Student: The target is a PilZ domain-containing protein from Alphaproteobacteria.

Target sequence: MAGGAQLSVTDMRRSTRHPVDYPVIGEHRDRGDLRLHVCNISAHGFMVDEVPELARGDRVIIRLPIVGRIEAYCIWTTDDRAGFQFERIIRVDQFEDMIRELQPNPRLRRRS

Starting binder: SSKELNELYSLNSDFFDMMPEKPRKEFARFILDFMKKNGGSLAYYAKNPEAFHKFFSKASREYVKYLAKLKQ

None of these binders has been made or tested, so every structure and binding effect here is a prediction.

What does A68K do to the binder?

Tutor: Predicted binding is unchanged. A68, in the binder's fifth helix, has no stable contact with the target, and the lysine only grazes target G57. The pose shifts and binder F15 picks up target I75, with no net benefit. The starting design remains the incumbent.

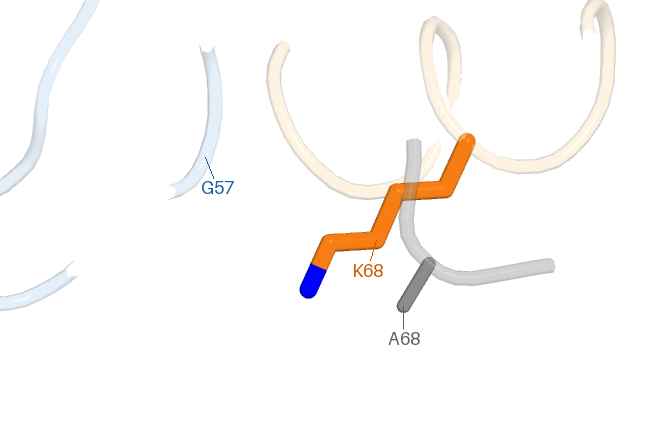
A68K near target G57, with the old side chain in gray, the new one in orange and the target in blue. Only one of the repeated predictions is pictured each time, with dashes for its possible hydrogen bonds; the text counts only contacts that most of the models share.

Student: What about P23D?

Tutor: Predicted affinity stays about the same. P23, in the binder's third helix, rests against target W76, whereas the aspartate forms a salt bridge with target R56. Trading nonpolar packing for a charge pair seems to come out even, so the mutation is not kept.

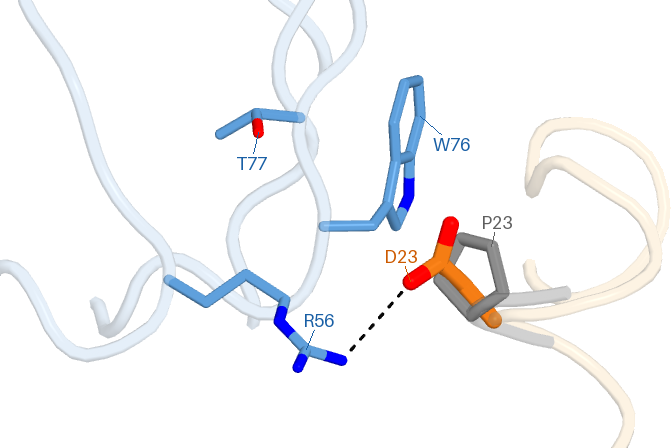
P23D with target R56, W76 and T77.

Student: And N12Y?

Tutor: Again, predicted binding is essentially unchanged. At this loop position, asparagine and tyrosine both lie against target H44. With the larger ring the pose moves: binder D14 loses its hold on target R17, and binder H53 its hydrogen bond to H44. Whatever the ring adds may be offset by those losses. N12 stays.

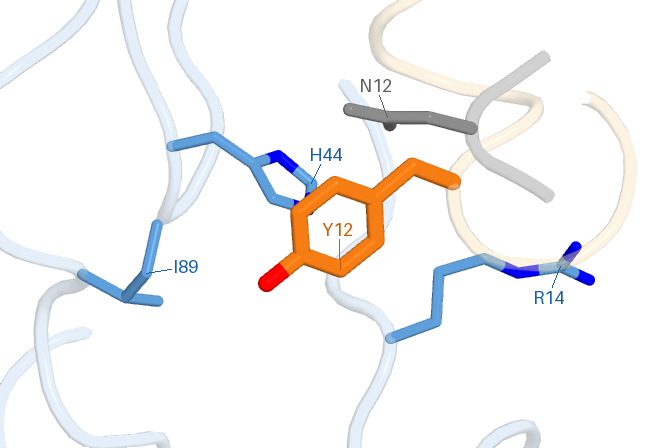
N12Y with target R14, H44 and I89.

Student: How does F27Y+V64A fare?

Tutor: The pair is expected to enhance affinity, and it becomes the incumbent. In the third helix, Y27 keeps the phenylalanine's packing against target I75 and also reaches target Q85, where its hydroxyl allows a hydrogen bond. In the fifth helix, V64 touches target G57 and Y73, while the smaller alanine touches only Y73.

Elsewhere, binder S57 gains a hydrogen bond to the backbone of target I89, though binder P20 leaves target T78 and binder Y63 loses its bond to target R56. The new polar contact or a closer fit could explain the gain, but neither mutation can be credited alone.

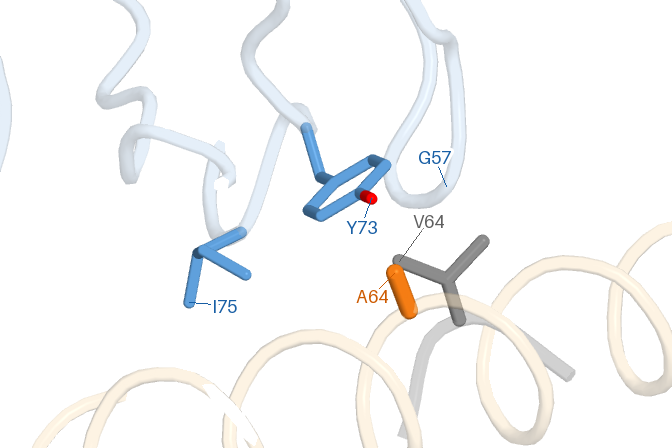
V64A with target G57, Y73 and I75.

Student: What happens with L67S?

Tutor: Predicted affinity is lower. L67, in the fifth helix, covers target R56 and G57, but serine reaches only R56. Hydrogen bonds appear from binder S57 to the target's E87 backbone and from binder Y63 to R56, yet they apparently cannot replace leucine's nonpolar bulk. L67 is retained.

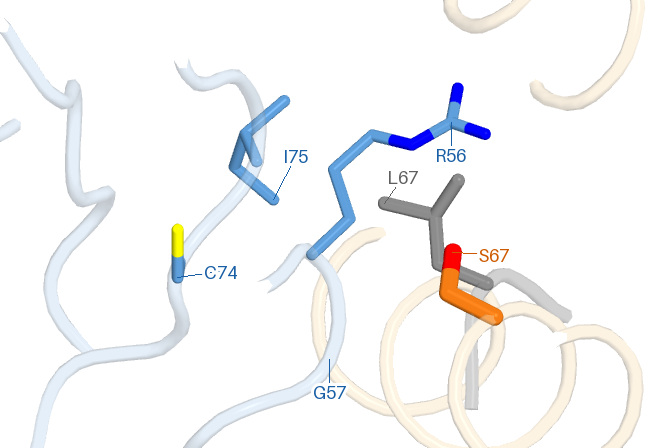
L67S with target R56, G57, C74 and I75.

Student: What is the effect of D14P+E26T?

Tutor: Together they are expected to reduce affinity. D14, in the binder's second helix, lies along target S15, T16 and R17 and hydrogen-bonds to the R17 backbone. Proline keeps only the S15 contact. In the third helix, E26 forms a salt bridge with target R56, while the short, neutral threonine has no lasting partner. Binder F15 gains target H44, but either loss could outweigh that, and the incumbent stands.

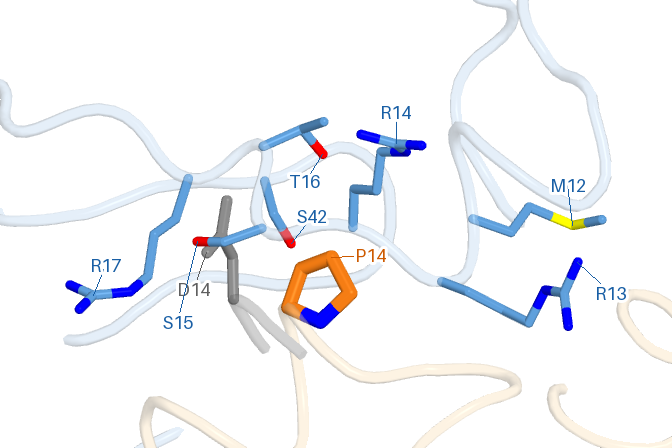
D14P beside the target stretch from M12 to R17, along with S42.

Student: And P20Q+H53R?

Tutor: Predicted affinity is far lower, and both mutations are dropped. In the incumbent, P20 sits in a binder loop against target W76, and H53, in the fifth helix, touches target I89 and hydrogen-bonds to target H44. The mutant has no reliable pose, so I cannot describe its contacts or divide the blame.

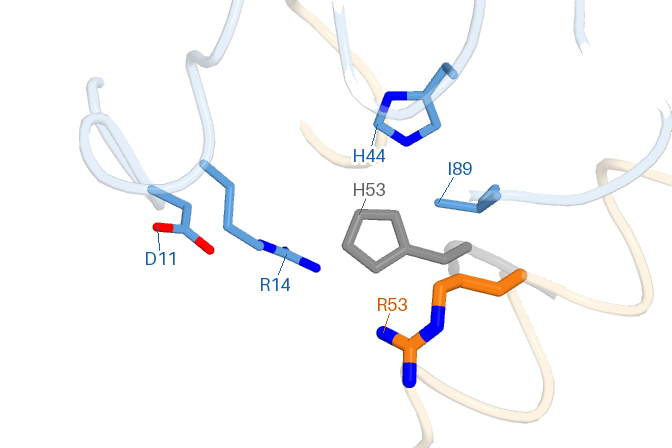
H53R with target D11, R14, H44 and I89.

Student: What does D14N do?

Tutor: Predicted binding is reduced, so D14 stays. Asparagine hydrogen-bonds to the target's S15 backbone and bonds to R17 through its own backbone, but lacks the aspartate's packing on T16 and R17. Binder N12, F56 and S57 also lose their contacts with target H44, Q85 and I89, respectively. Since proline and asparagine both remove the charge, this arginine-rich target segment may prefer an acid.

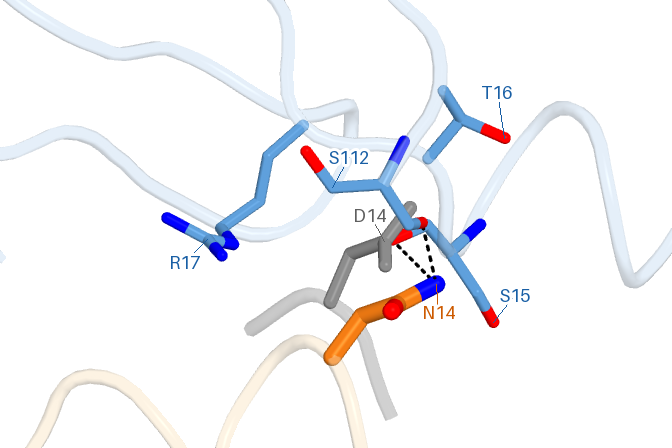
D14N with target S15, T16, R17 and S112.

Student: What about H53R on its own?

Tutor: It is expected to reduce affinity, though less severely than with P20Q, which suggests that P20Q contributes to that larger drop. Arginine keeps target I89 but loses histidine's packing and hydrogen bond with target H44. Binder F15 gains H44, while binder D14 leaves target S15. A positive charge may also be unwelcome near target R14 and R91. The incumbent is unchanged.

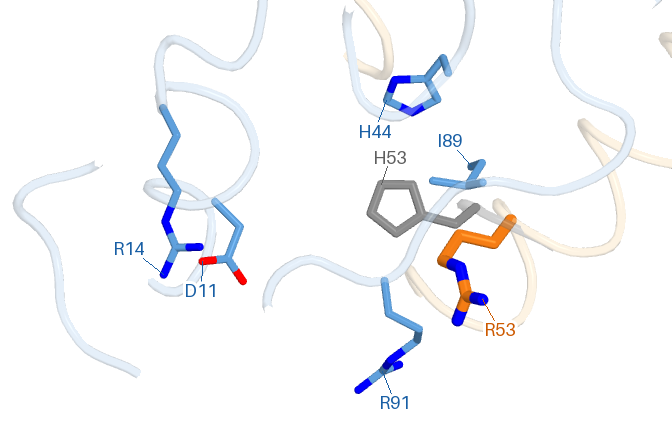
H53R with target D11, R14, H44, I89 and R91.

Student: How does M18Y compare?

Tutor: Predicted affinity is lower, and the methionine stays. Both side chains, in the second helix, contact target R17 and N40, so the contacts do not explain the result. A flexible chain may simply fit there better than a rigid ring.

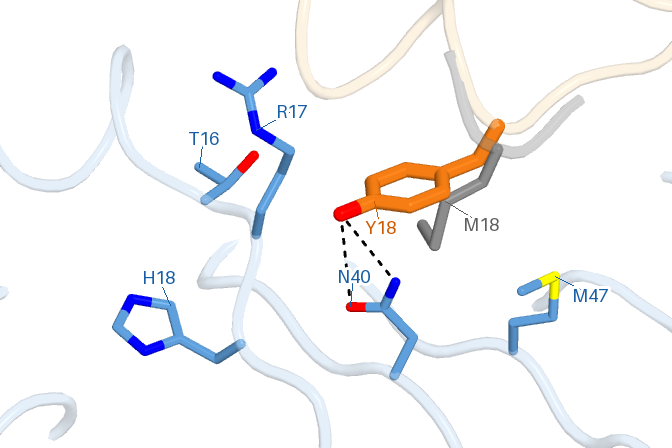
M18Y with target T16, R17, H18, N40 and M47.

Student: And K71Y?

Tutor: Predicted binding is reduced. K71, near the end of the fifth helix, only brushes target A55 and R56, whereas tyrosine lies against R56 and hydrogen-bonds to it. Binder F15 gains target I75 and binder S60 bonds to target Q85, but binder Y63 comes off I75. That loss, or the missing positive charge, might matter, though the contacts give no clear answer. The lysine is kept.

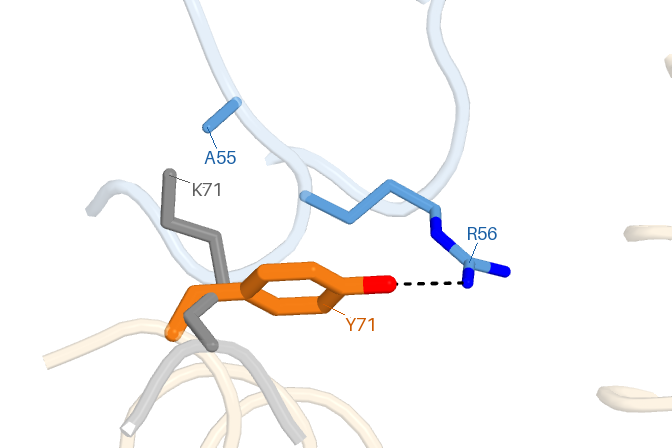
K71Y with target A55 and R56.

Student: What comes of R61M?

Tutor: That mutation is expected to reduce affinity and is not adopted. R61, in the fifth helix, both packs against target Y73 and hydrogen-bonds to the backbone of target E87. Methionine manages only the packing. Binder F15 gains target H44, but binder H53, F56 and S57 lose contacts with target H44, Q85 and I89, respectively. The arginine may help seat this whole stretch of helix.

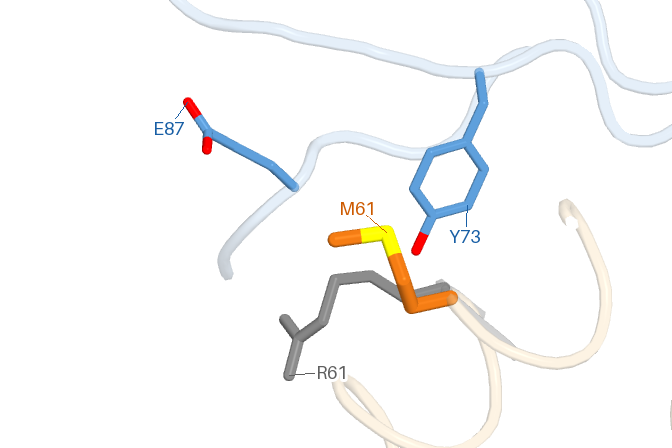
R61M with target Y73 and E87.

Student: What does A68K do on the current incumbent?

Tutor: Here predicted affinity is higher, making this design the incumbent, with F27Y+V64A+A68K. Alanine and lysine both just skim target G57, so direct contact explains little. Binder F56 gains a backbone hydrogen bond to target Q85 and binder A64 settles against G57, while binder R61 loses its bond to target E87. The same mutation is neutral in the starting design, so its value seems to depend on F27Y+V64A, perhaps through how the helix sits.

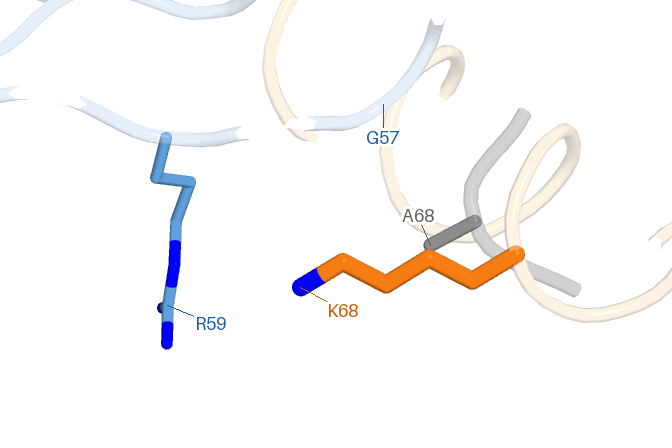
A68K with target G57 and R59.

Student: What about A64I?

Tutor: Predicted affinity is much lower. Alanine fits against target G57 and Y73, but isoleucine keeps only Y73 and the pose shifts. Binder F56 loses its backbone bond to target Q85, binder R61 leaves Y73, and binder L67 leaves G57. The bulky, branched side chain probably props the helix away from the target. That would fit the earlier gain when valine gives way to alanine, although F27Y accompanies that mutation. A64 is retained.

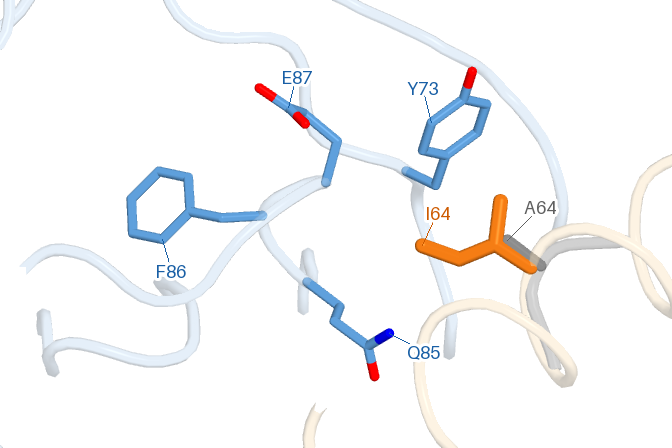
A64I with target Y73, Q85, F86 and E87, with the old binder superimposed on the new pose.

Student: How does H53D turn out?

Tutor: Predicted binding is improved, and H53D joins the incumbent. By this point the histidine touches target M12 and I89, with no hydrogen bond to target H44. Aspartate touches only I89, so added contact is not the reason. With arginine unfavorable here and aspartate favorable, a plausible inference is that the nearby target arginines favor negative charge, even without a direct salt bridge.

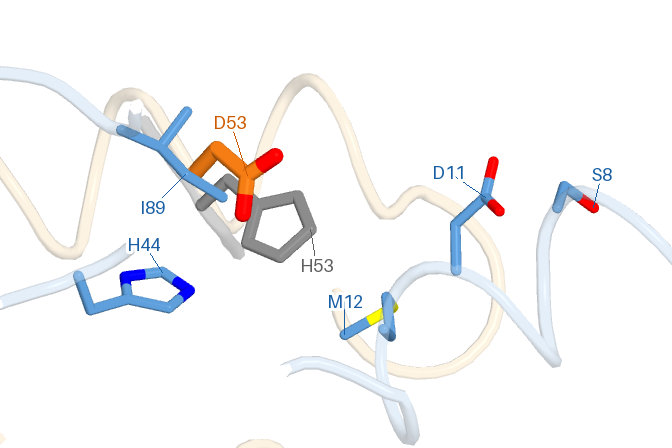
H53D with target S8, D11, M12, H44 and I89.

Student: And S57D+S60G?

Tutor: This pair is expected to enhance affinity and is carried forward. Both positions are in the fifth helix. S57 hydrogen-bonds to the target's E87 backbone, whereas aspartate bonds to the I89 backbone and lies against target R88, whose charge should suit it. S60 rests on target Q85, while glycine only grazes Q85 and Y73.

Binder F15 gains target H44 and G45, and binder R61 recovers its bond to E87. In exchange, binder D14 loses target S15 and its bond to R17, and binder A64 leaves target G57. The acid, the room freed by glycine, or both could be responsible.

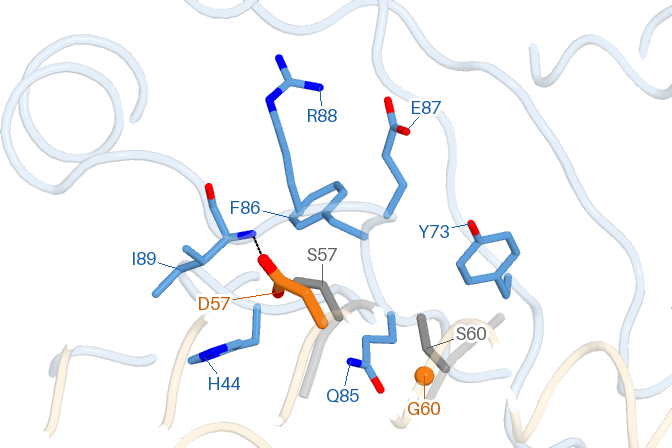
S57D+S60G with target H44, Y73 and the stretch from Q85 to I89.

Student: Which design is best overall?

Tutor: The one carrying F27Y+H53D+S57D+S60G+V64A+A68K. Its predicted affinity is far higher than the starting design's, and its interface is modelled with confidence.

Final binder: SSKELNELYSLNSDFFDMMPEKPRKEYARFILDFMKKNGGSLAYYAKNPEAFDKFFDKAGREYAKYLKKLKQ

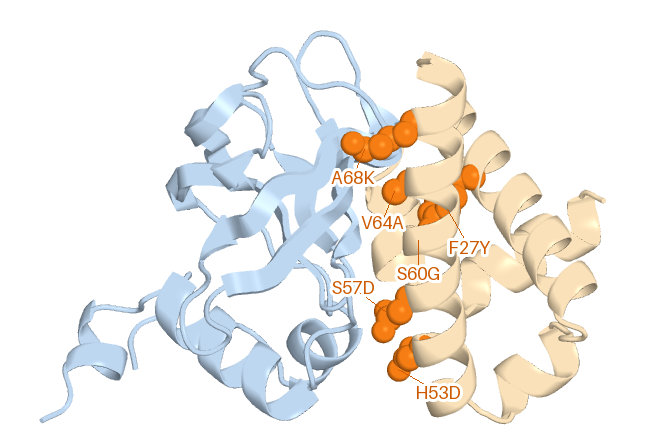
The whole final complex, with the target in pale blue, the binder in pale orange and side chains that differ from the start as orange spheres.

Student: So what does this target want from a binder?

Tutor: The predictions favor a helix lying close along the target strands that carry G57, Y73, I75 and Q85. That suits a small residue at binder position 64, and possibly at 60, with leucine at 67 covering target R56 and G57. Binder Y27, F15 and F56 gather aromatic rings around target Q85, and R61 pairs packing on target Y73 with a backbone hydrogen bond. Lysine at 68 is favored only in the altered setting, and at 71 it is preferred to tyrosine, ending up in a salt bridge with target D58.

The target's arginine-rich loops appear to favor acids at binder positions 14 and 53, and probably 57, while binder E26 pairs with target R56. Binder M18 supplies flexible packing against target R17 and N40, and binder M19, P20 and P23 give target W76 nonpolar cover.

The predictions argue against bulk at binder position 64, arginine at 53, tyrosine at 18, serine at 67, and removing the charge at 14 or 61. They favor close fit and suitable charge over simply adding contacts.